Swaps in a minibinder against a cyanovirin-N domain

The target is a cyanovirin-N domain-containing protein from Cyanophyceae: MGSSYQYTCENISIHGDVISATCQRRDGSWNETSLSLRGIENIDGILEVTDPYARSSFQLSATNISIDGDVLSATCRRMDGLWNESSLVLNGIENIDGNLEYTGSP

The starting design is a 92-residue minibinder: PSPEMRAAMRDFYRGIRADERLADLLLELSDQPEALLRALAEAKRDEPESPFSQAVRYFREHLRDPGSEEARQVRMFIRWAADQVRLVRAAQ

Co-folded model of the target and the binder:
Amino acid sequence: MGSSYQYTCENISIHGDVISATCQRRDGSWNETSLSLRGIENIDGILEVTDPYARSSFQLSATNISIDGDVLSATCRRMDGLWNESSLVLNGIENIDGNLEYTGSP
Amino acid sequence: PSPEMRAAMRDFYRGIRADERLADLLLELSDQPEALLRALAEAKRDEPESPFSQAVRYFREHLRDPGSEEARQVRMFIRWAADQVRLVRAAQ
Repeated sequence: MGSSYQYTCENISIHGDVISATCQRRDGSWNETSLSLRGIENIDGILEVTDPYARSSFQLSATNISIDGDVLSATCRRMDGLWNESSLVLNGIENIDGNLEYTGSP
Repeated sequence: PSPEMRAAMRDFYRGIRADERLADLLLELSDQPEALLRALAEAKRDEPESPFSQAVRYFREHLRDPGSEEARQVRMFIRWAADQVRLVRAAQ
């Protein structure tokens, strides 16, 4: 349920489906790292995880993509042509010795 | 859309993304929802209880009442799904 990287990483940002951050290593030093989000789709204006082994495609029909801690938010295109604000808690992303990694299902 | 409709949409789209043959049928028949869903059910006749097949059955049942809000949602979603497949393929 959720992720933990946000407690030991700074400067967390997102471009498309790639999150980037500066994450603390076990020795206290900092490492710049990034991770492509997996399995996140825009389904009629709602962010959902469909297949955790697939590349995300929500970014192809969304704008104003942002990250706050482990919460992804975006303005997602609906099938009626209108837009919906949607948010999704990211699961299973951790800081492993300064690297963003999936350690569980998304 | 209702939670049930949204679950069907998710299951349907996941199936399309996993099988290029189904994606090809979607792109070919997206403006003929009943014909599309019949072809998709036939393509997956060996897996009638898969989430994809259940979603196809759910959509077909709602299309039997073509004036319903649910039928409208199915028709719009099929068009939307085809557009999404086109976007994904263009990005590859």

The site on the target mixes acidic residues (E41, D44, E48, D51) with hydrophobic ones (I43, L60, M79). Binder helix 1 lies mainly along the acidic stretch, while helix 5 covers target M79, N42 and L60. All structures and binding outcomes here are computed, and none is measured. Each mutant is built on the best design so far, called the reference.

The first swap is Y to S at position 13, in helix 1, where the tyrosine rests against target E41 and I43. The mutant's predicted affinity is higher than the starting design's, so it becomes the reference. Serine only grazes those residues. Binder W80 gains contact with target R77 and R78, while a few contacts go, including the salt bridge from binder R14 to target D51. A small side chain may let the helices settle differently.

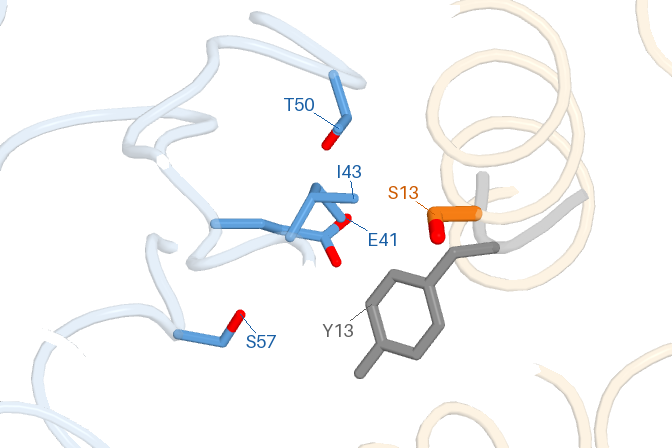
Y to S at position 13, with the old side chain gray, the new one orange, and target E41, I43, T50 and S57 blue. The close-ups each come from a single predicted structure, whose polar contacts are dashed; the description keeps to bonds found in a majority of the models.

Next, S to H at position 13 is paired with L to Y at position 87, in helix 5. The serine skims target E41, I43 and T50, and the leucine skims target L60. Against the reference, this mutant loses on predicted affinity. Histidine hydrogen-bonds to target E41 and tyrosine lies against target L60 and S61, but binder W80 leaves target R77 and R78. Renewed bulk at 13 may undo the earlier shift, though neither swap is tested alone.

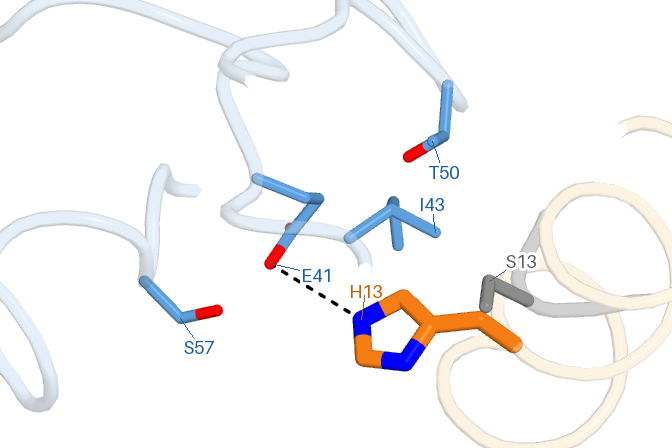
S to H at position 13, with target E41, I43, T50 and S57.

W to Q at position 80 replaces a helix 5 ring that lies against target N42, R77, R78 and M79. In the prediction, this mutant binds far less strongly than the reference. No reliable bound arrangement emerges, which suggests that the large ring is an anchor that a flexible amide cannot replace.

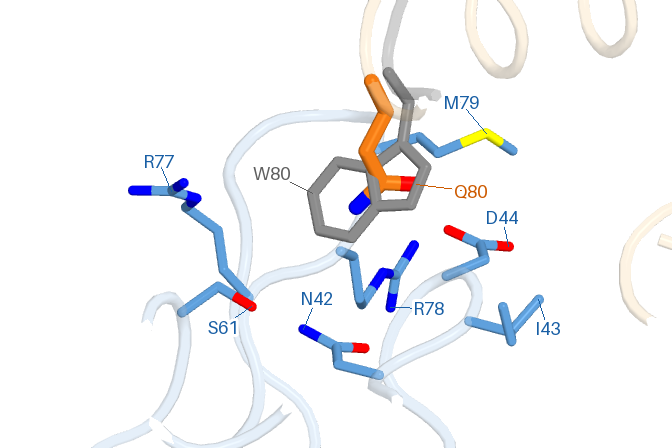
W to Q at position 80, with target N42, R77, R78 and M79.

Q to A at position 84 comes with V to P at position 88, both in helix 5. The glutamine brushes target S61, and the valine brushes target S57 and L60. The pair is predicted to be a large setback, and the binder cannot be placed with confidence. Proline lacks the backbone hydrogen a helix needs and is the likelier cause, but the alanine may contribute.

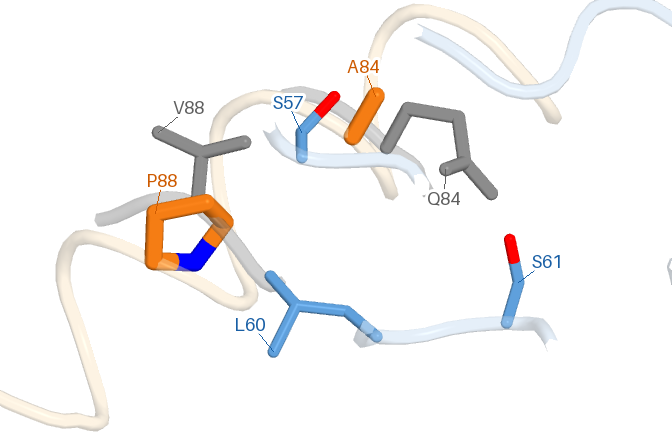
Q to A at position 84 and V to P at position 88, with target S57, L60 and S61.

R to P at position 6 replaces a helix 1 arginine that hydrogen-bonds to the backbone of target I43 and forms a salt bridge with target D44. Modelled affinity is lower than the reference's. Proline makes no lasting contact, and gains by binder M9 and R14 apparently fail to make up for the missing charge pair and any strain on the helix.

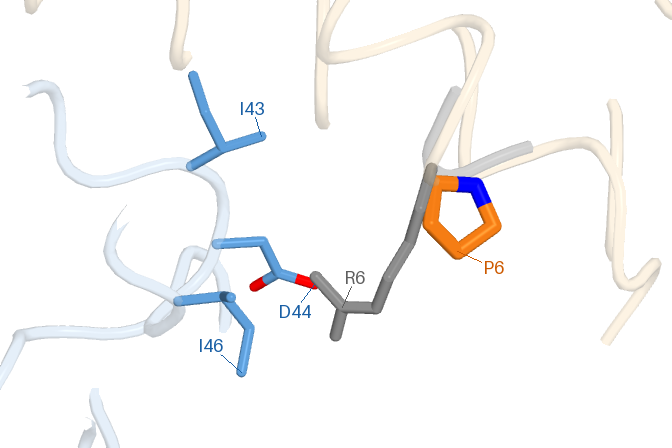
R to P at position 6, with target I43, D44 and I46.

Another mutant combines Q to Y at position 84 with L to M at position 87, where the old residues lightly touch target S61 and L60, respectively. It loses to the reference on computed affinity. Tyrosine packs against target E41, S57 and S61 and hydrogen-bonds to the last two, while methionine only grazes target L60. These richer contacts do not explain the loss.

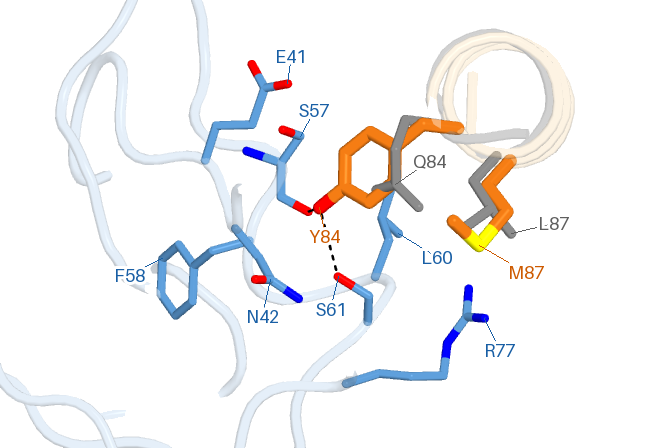
Q to Y at position 84 and L to M at position 87, with target E41, S57, L60 and S61.

P to M at position 1 changes the binder's N-terminus, which just reaches target D44. The mutant is expected to bind about as strongly as the reference and is not kept. Methionine brushes target D44 and M79, probably too loosely to matter, and a salt bridge gained between binder R6 and target E48 brings no evident benefit.

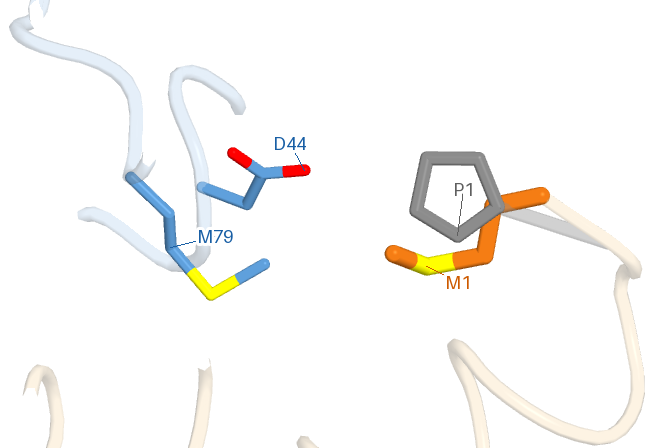
P to M at position 1, with target D44 and M79.

D to G at position 31 is paired with W to Y at position 80. The aspartate sits in a loop without stable target contact, and the tryptophan lies against target N42, R77, R78 and M79. The pair is a predicted improvement and becomes the reference. Tyrosine stays against target R78 and M79 and adds hydrogen bonds to target N42 and the backbones of N42 and D44. Binder M9 and Q73 also close onto target M79, while the glycine stays off the interface. A ring with a hydroxyl plausibly suits this partly polar spot, though a contribution from the loop cannot be excluded.

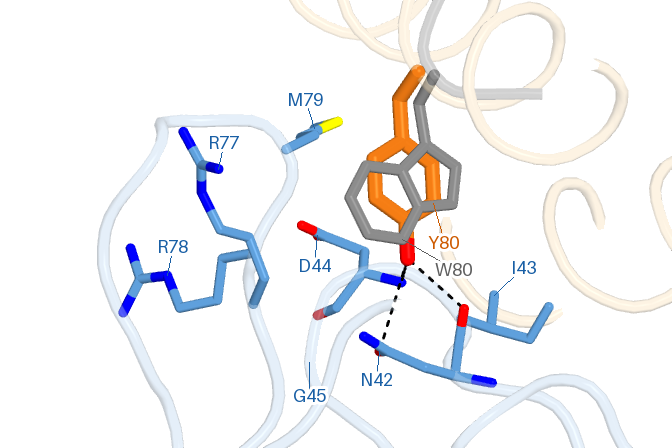
W to Y at position 80, with target N42, D44, R78 and M79.

S to P at position 30 alters a loop residue with no persistent target contact. Predicted affinity is about the same, and the reference stands. Proline also stays clear of the target, so any stiffening of the loop seems to matter little.

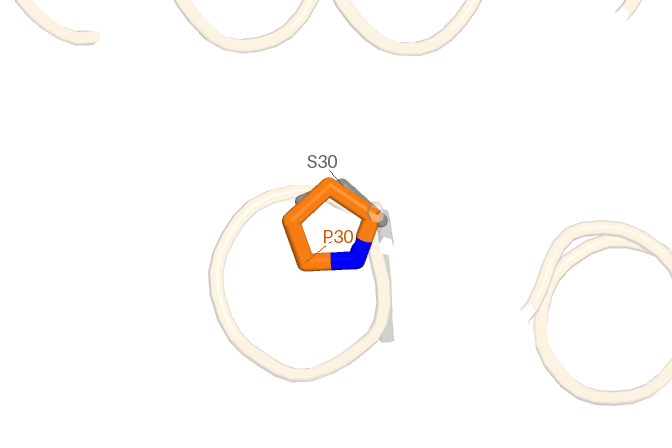
S to P at position 30, with no target residue near enough to draw.

Q to T at position 84 shortens a side chain that grazes target N42 and S61. Against the reference, the mutant wins on modelled affinity and is carried forward. Threonine has no steady contact itself, but binder Y80, one turn away, gains packing against target I43 and a hydrogen bond to the backbone of target R77. The shorter neighbor may give that ring room to seat.

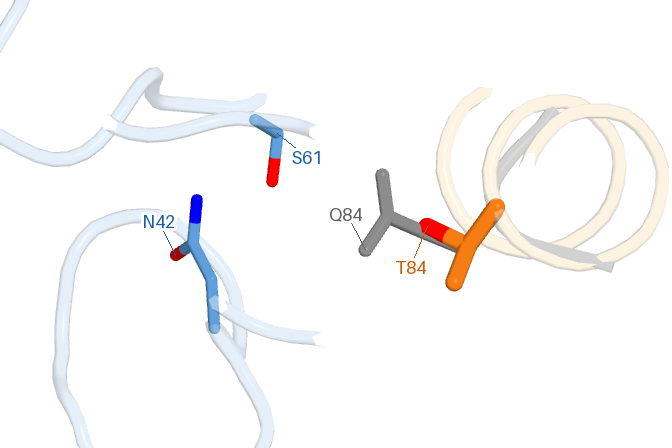
Q to T at position 84, with target N42 and S61.

D to E at position 83 lengthens a helix 5 acid that has no regular partner on the target. The mutant is computed to bind about as strongly as the reference and is set aside. Glutamate just reaches target R77, apparently without forming a useful salt bridge.

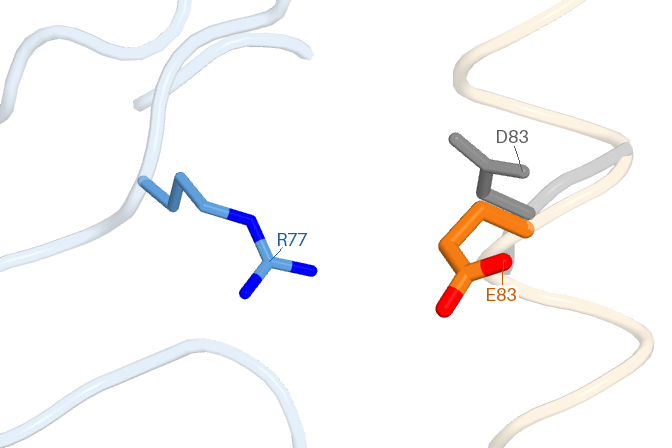
D to E at position 83, with target R77.

R to F at position 14 replaces a helix 1 arginine that leans on target T50 and hydrogen-bonds to its backbone. The swap is a predicted improvement and joins the reference. Phenylalanine gives up the hydrogen bond but lies across target T50 and D51. A broad, rigid face may cover this loop better than a flexible charged chain.

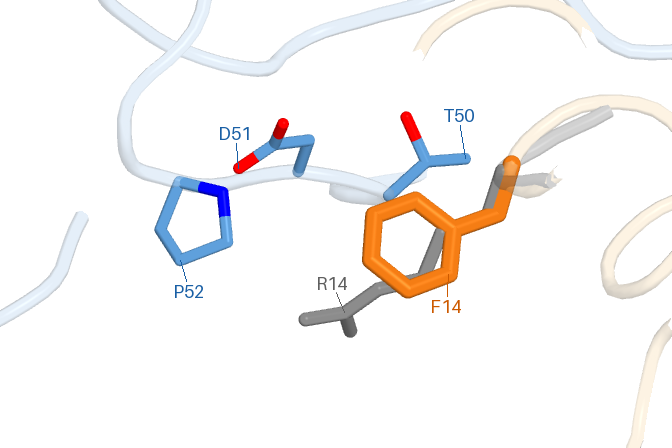
R to F at position 14, with target T50, D51 and P52.

R to D at position 6 comes with S to T at position 13. The arginine holds target D44 through a salt bridge and a backbone hydrogen bond, and the serine skims target E41 and I43. Computed affinity is far lower than the reference's. Aspartate puts a negative charge beside target D44, and threonine presses on target I43. Repulsion is the likely problem, although extra bulk at 13 may add to it.

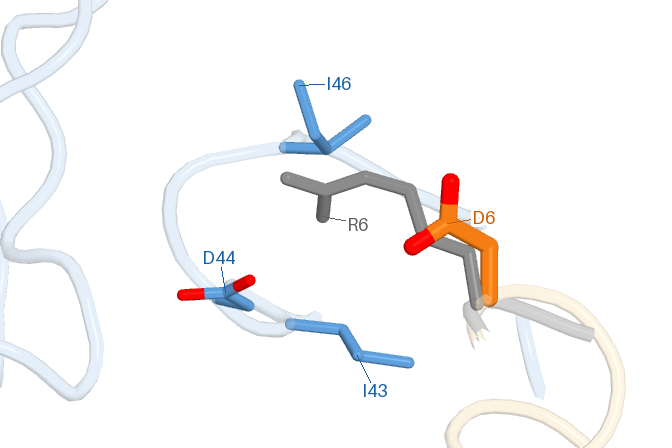
R to D at position 6, with target I43, D44 and I46.

F to T at position 14 is combined with L to S at position 87. The phenylalanine covers target T50 and D51, and the leucine now rests on target L60. Against the reference, the mutant loses on predicted affinity. Threonine keeps only target T50, while serine still meets target L60. Both swaps shed hydrophobic surface, and either could be responsible.

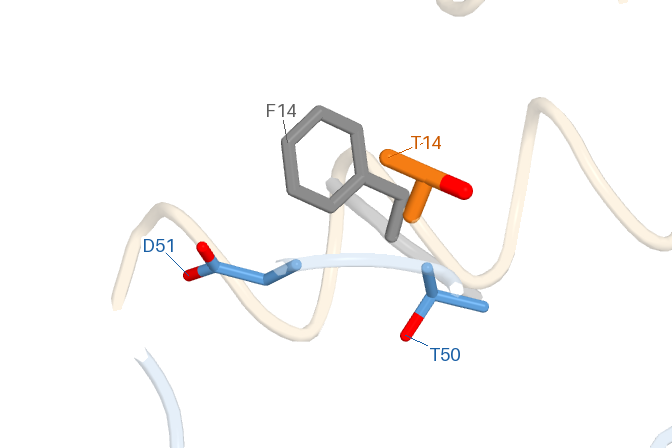
F to T at position 14, with target T50 and D51.

F to W at position 14 enlarges the ring over target T50 and D51. The mutant is modelled to bind about as strongly as the reference, so phenylalanine stays. Tryptophan keeps both contacts and reaches target P52, but a single ring seems to cover the useful surface already.

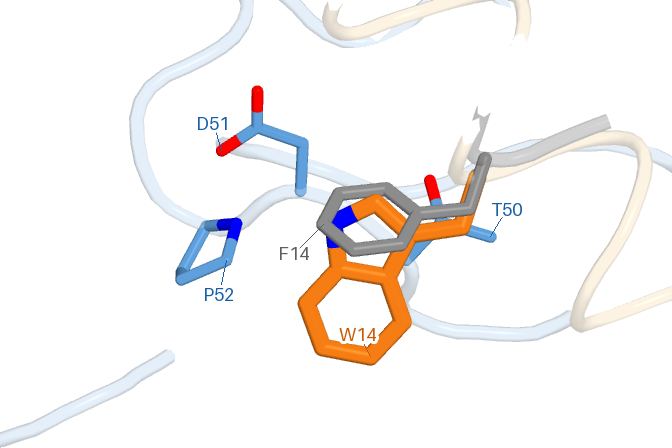
F to W at position 14, with target T50, D51 and P52.

R to L at position 10 replaces a helix 1 arginine that lies along target E48 and T50, forms a salt bridge with that glutamate and hydrogen-bonds to the backbone of target V49. The swap is a predicted setback. Leucine preserves the packing but loses both polar links, which suggests that the charged tip matters here.

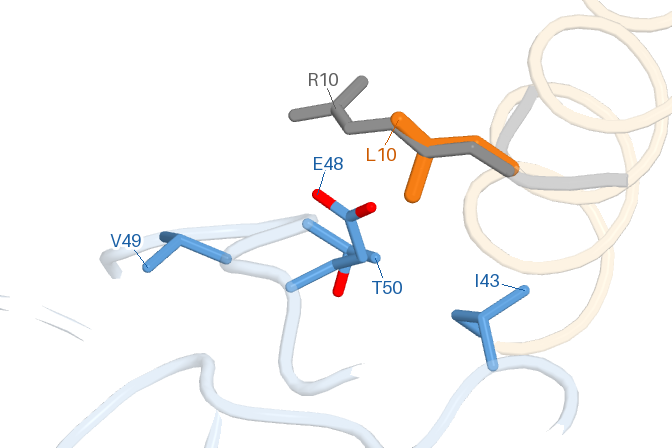
R to L at position 10, with target I43, E48, V49 and T50.

The best design overall carries Y to S at position 13, R to F at 14, D to G at 31, W to Y at 80 and Q to T at 84. It is predicted to bind far better than the start, with a confidently modelled interface.

Its sequence is: PSPEMRAAMRDFSFGIRADERLADLLLELSGQPEALLRALAEAKRDEPESPFSQAVRYFREHLRDPGSEEARQVRMFIRYAADTVRLVRAAQ

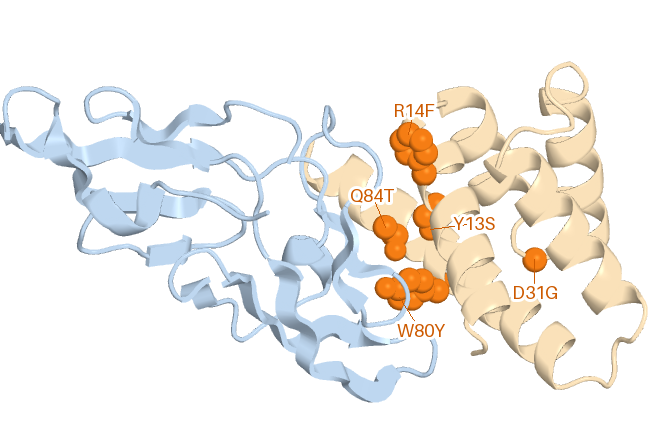
The final complex, with the target pale blue, the binder pale orange and side chains that differ from the start as orange spheres.

On helix 1, the predictions favor arginines at positions 6 and 10, facing target D44 and E48. Binder R17 pairs with target E41 in the same way, though it is never varied. Position 13 does best with a small serine, and position 14 with an aromatic ring over target T50 and D51.

On helix 5, they favor an aromatic anchor at position 80, where tyrosine, tested only alongside glycine at 31, both packs and hydrogen-bonds. A short threonine suits neighboring position 84. Binder M9, Q73, M76 and F77 gather around target M79, and binder L87 and A91 cover target L60, though their separate contributions are untested. The changes to avoid are removing the arginine at 6 or 10 or the ring at 80, and probably also acid beside target D44, proline within either helix, and bulk at 13 or 84, even when it adds contacts.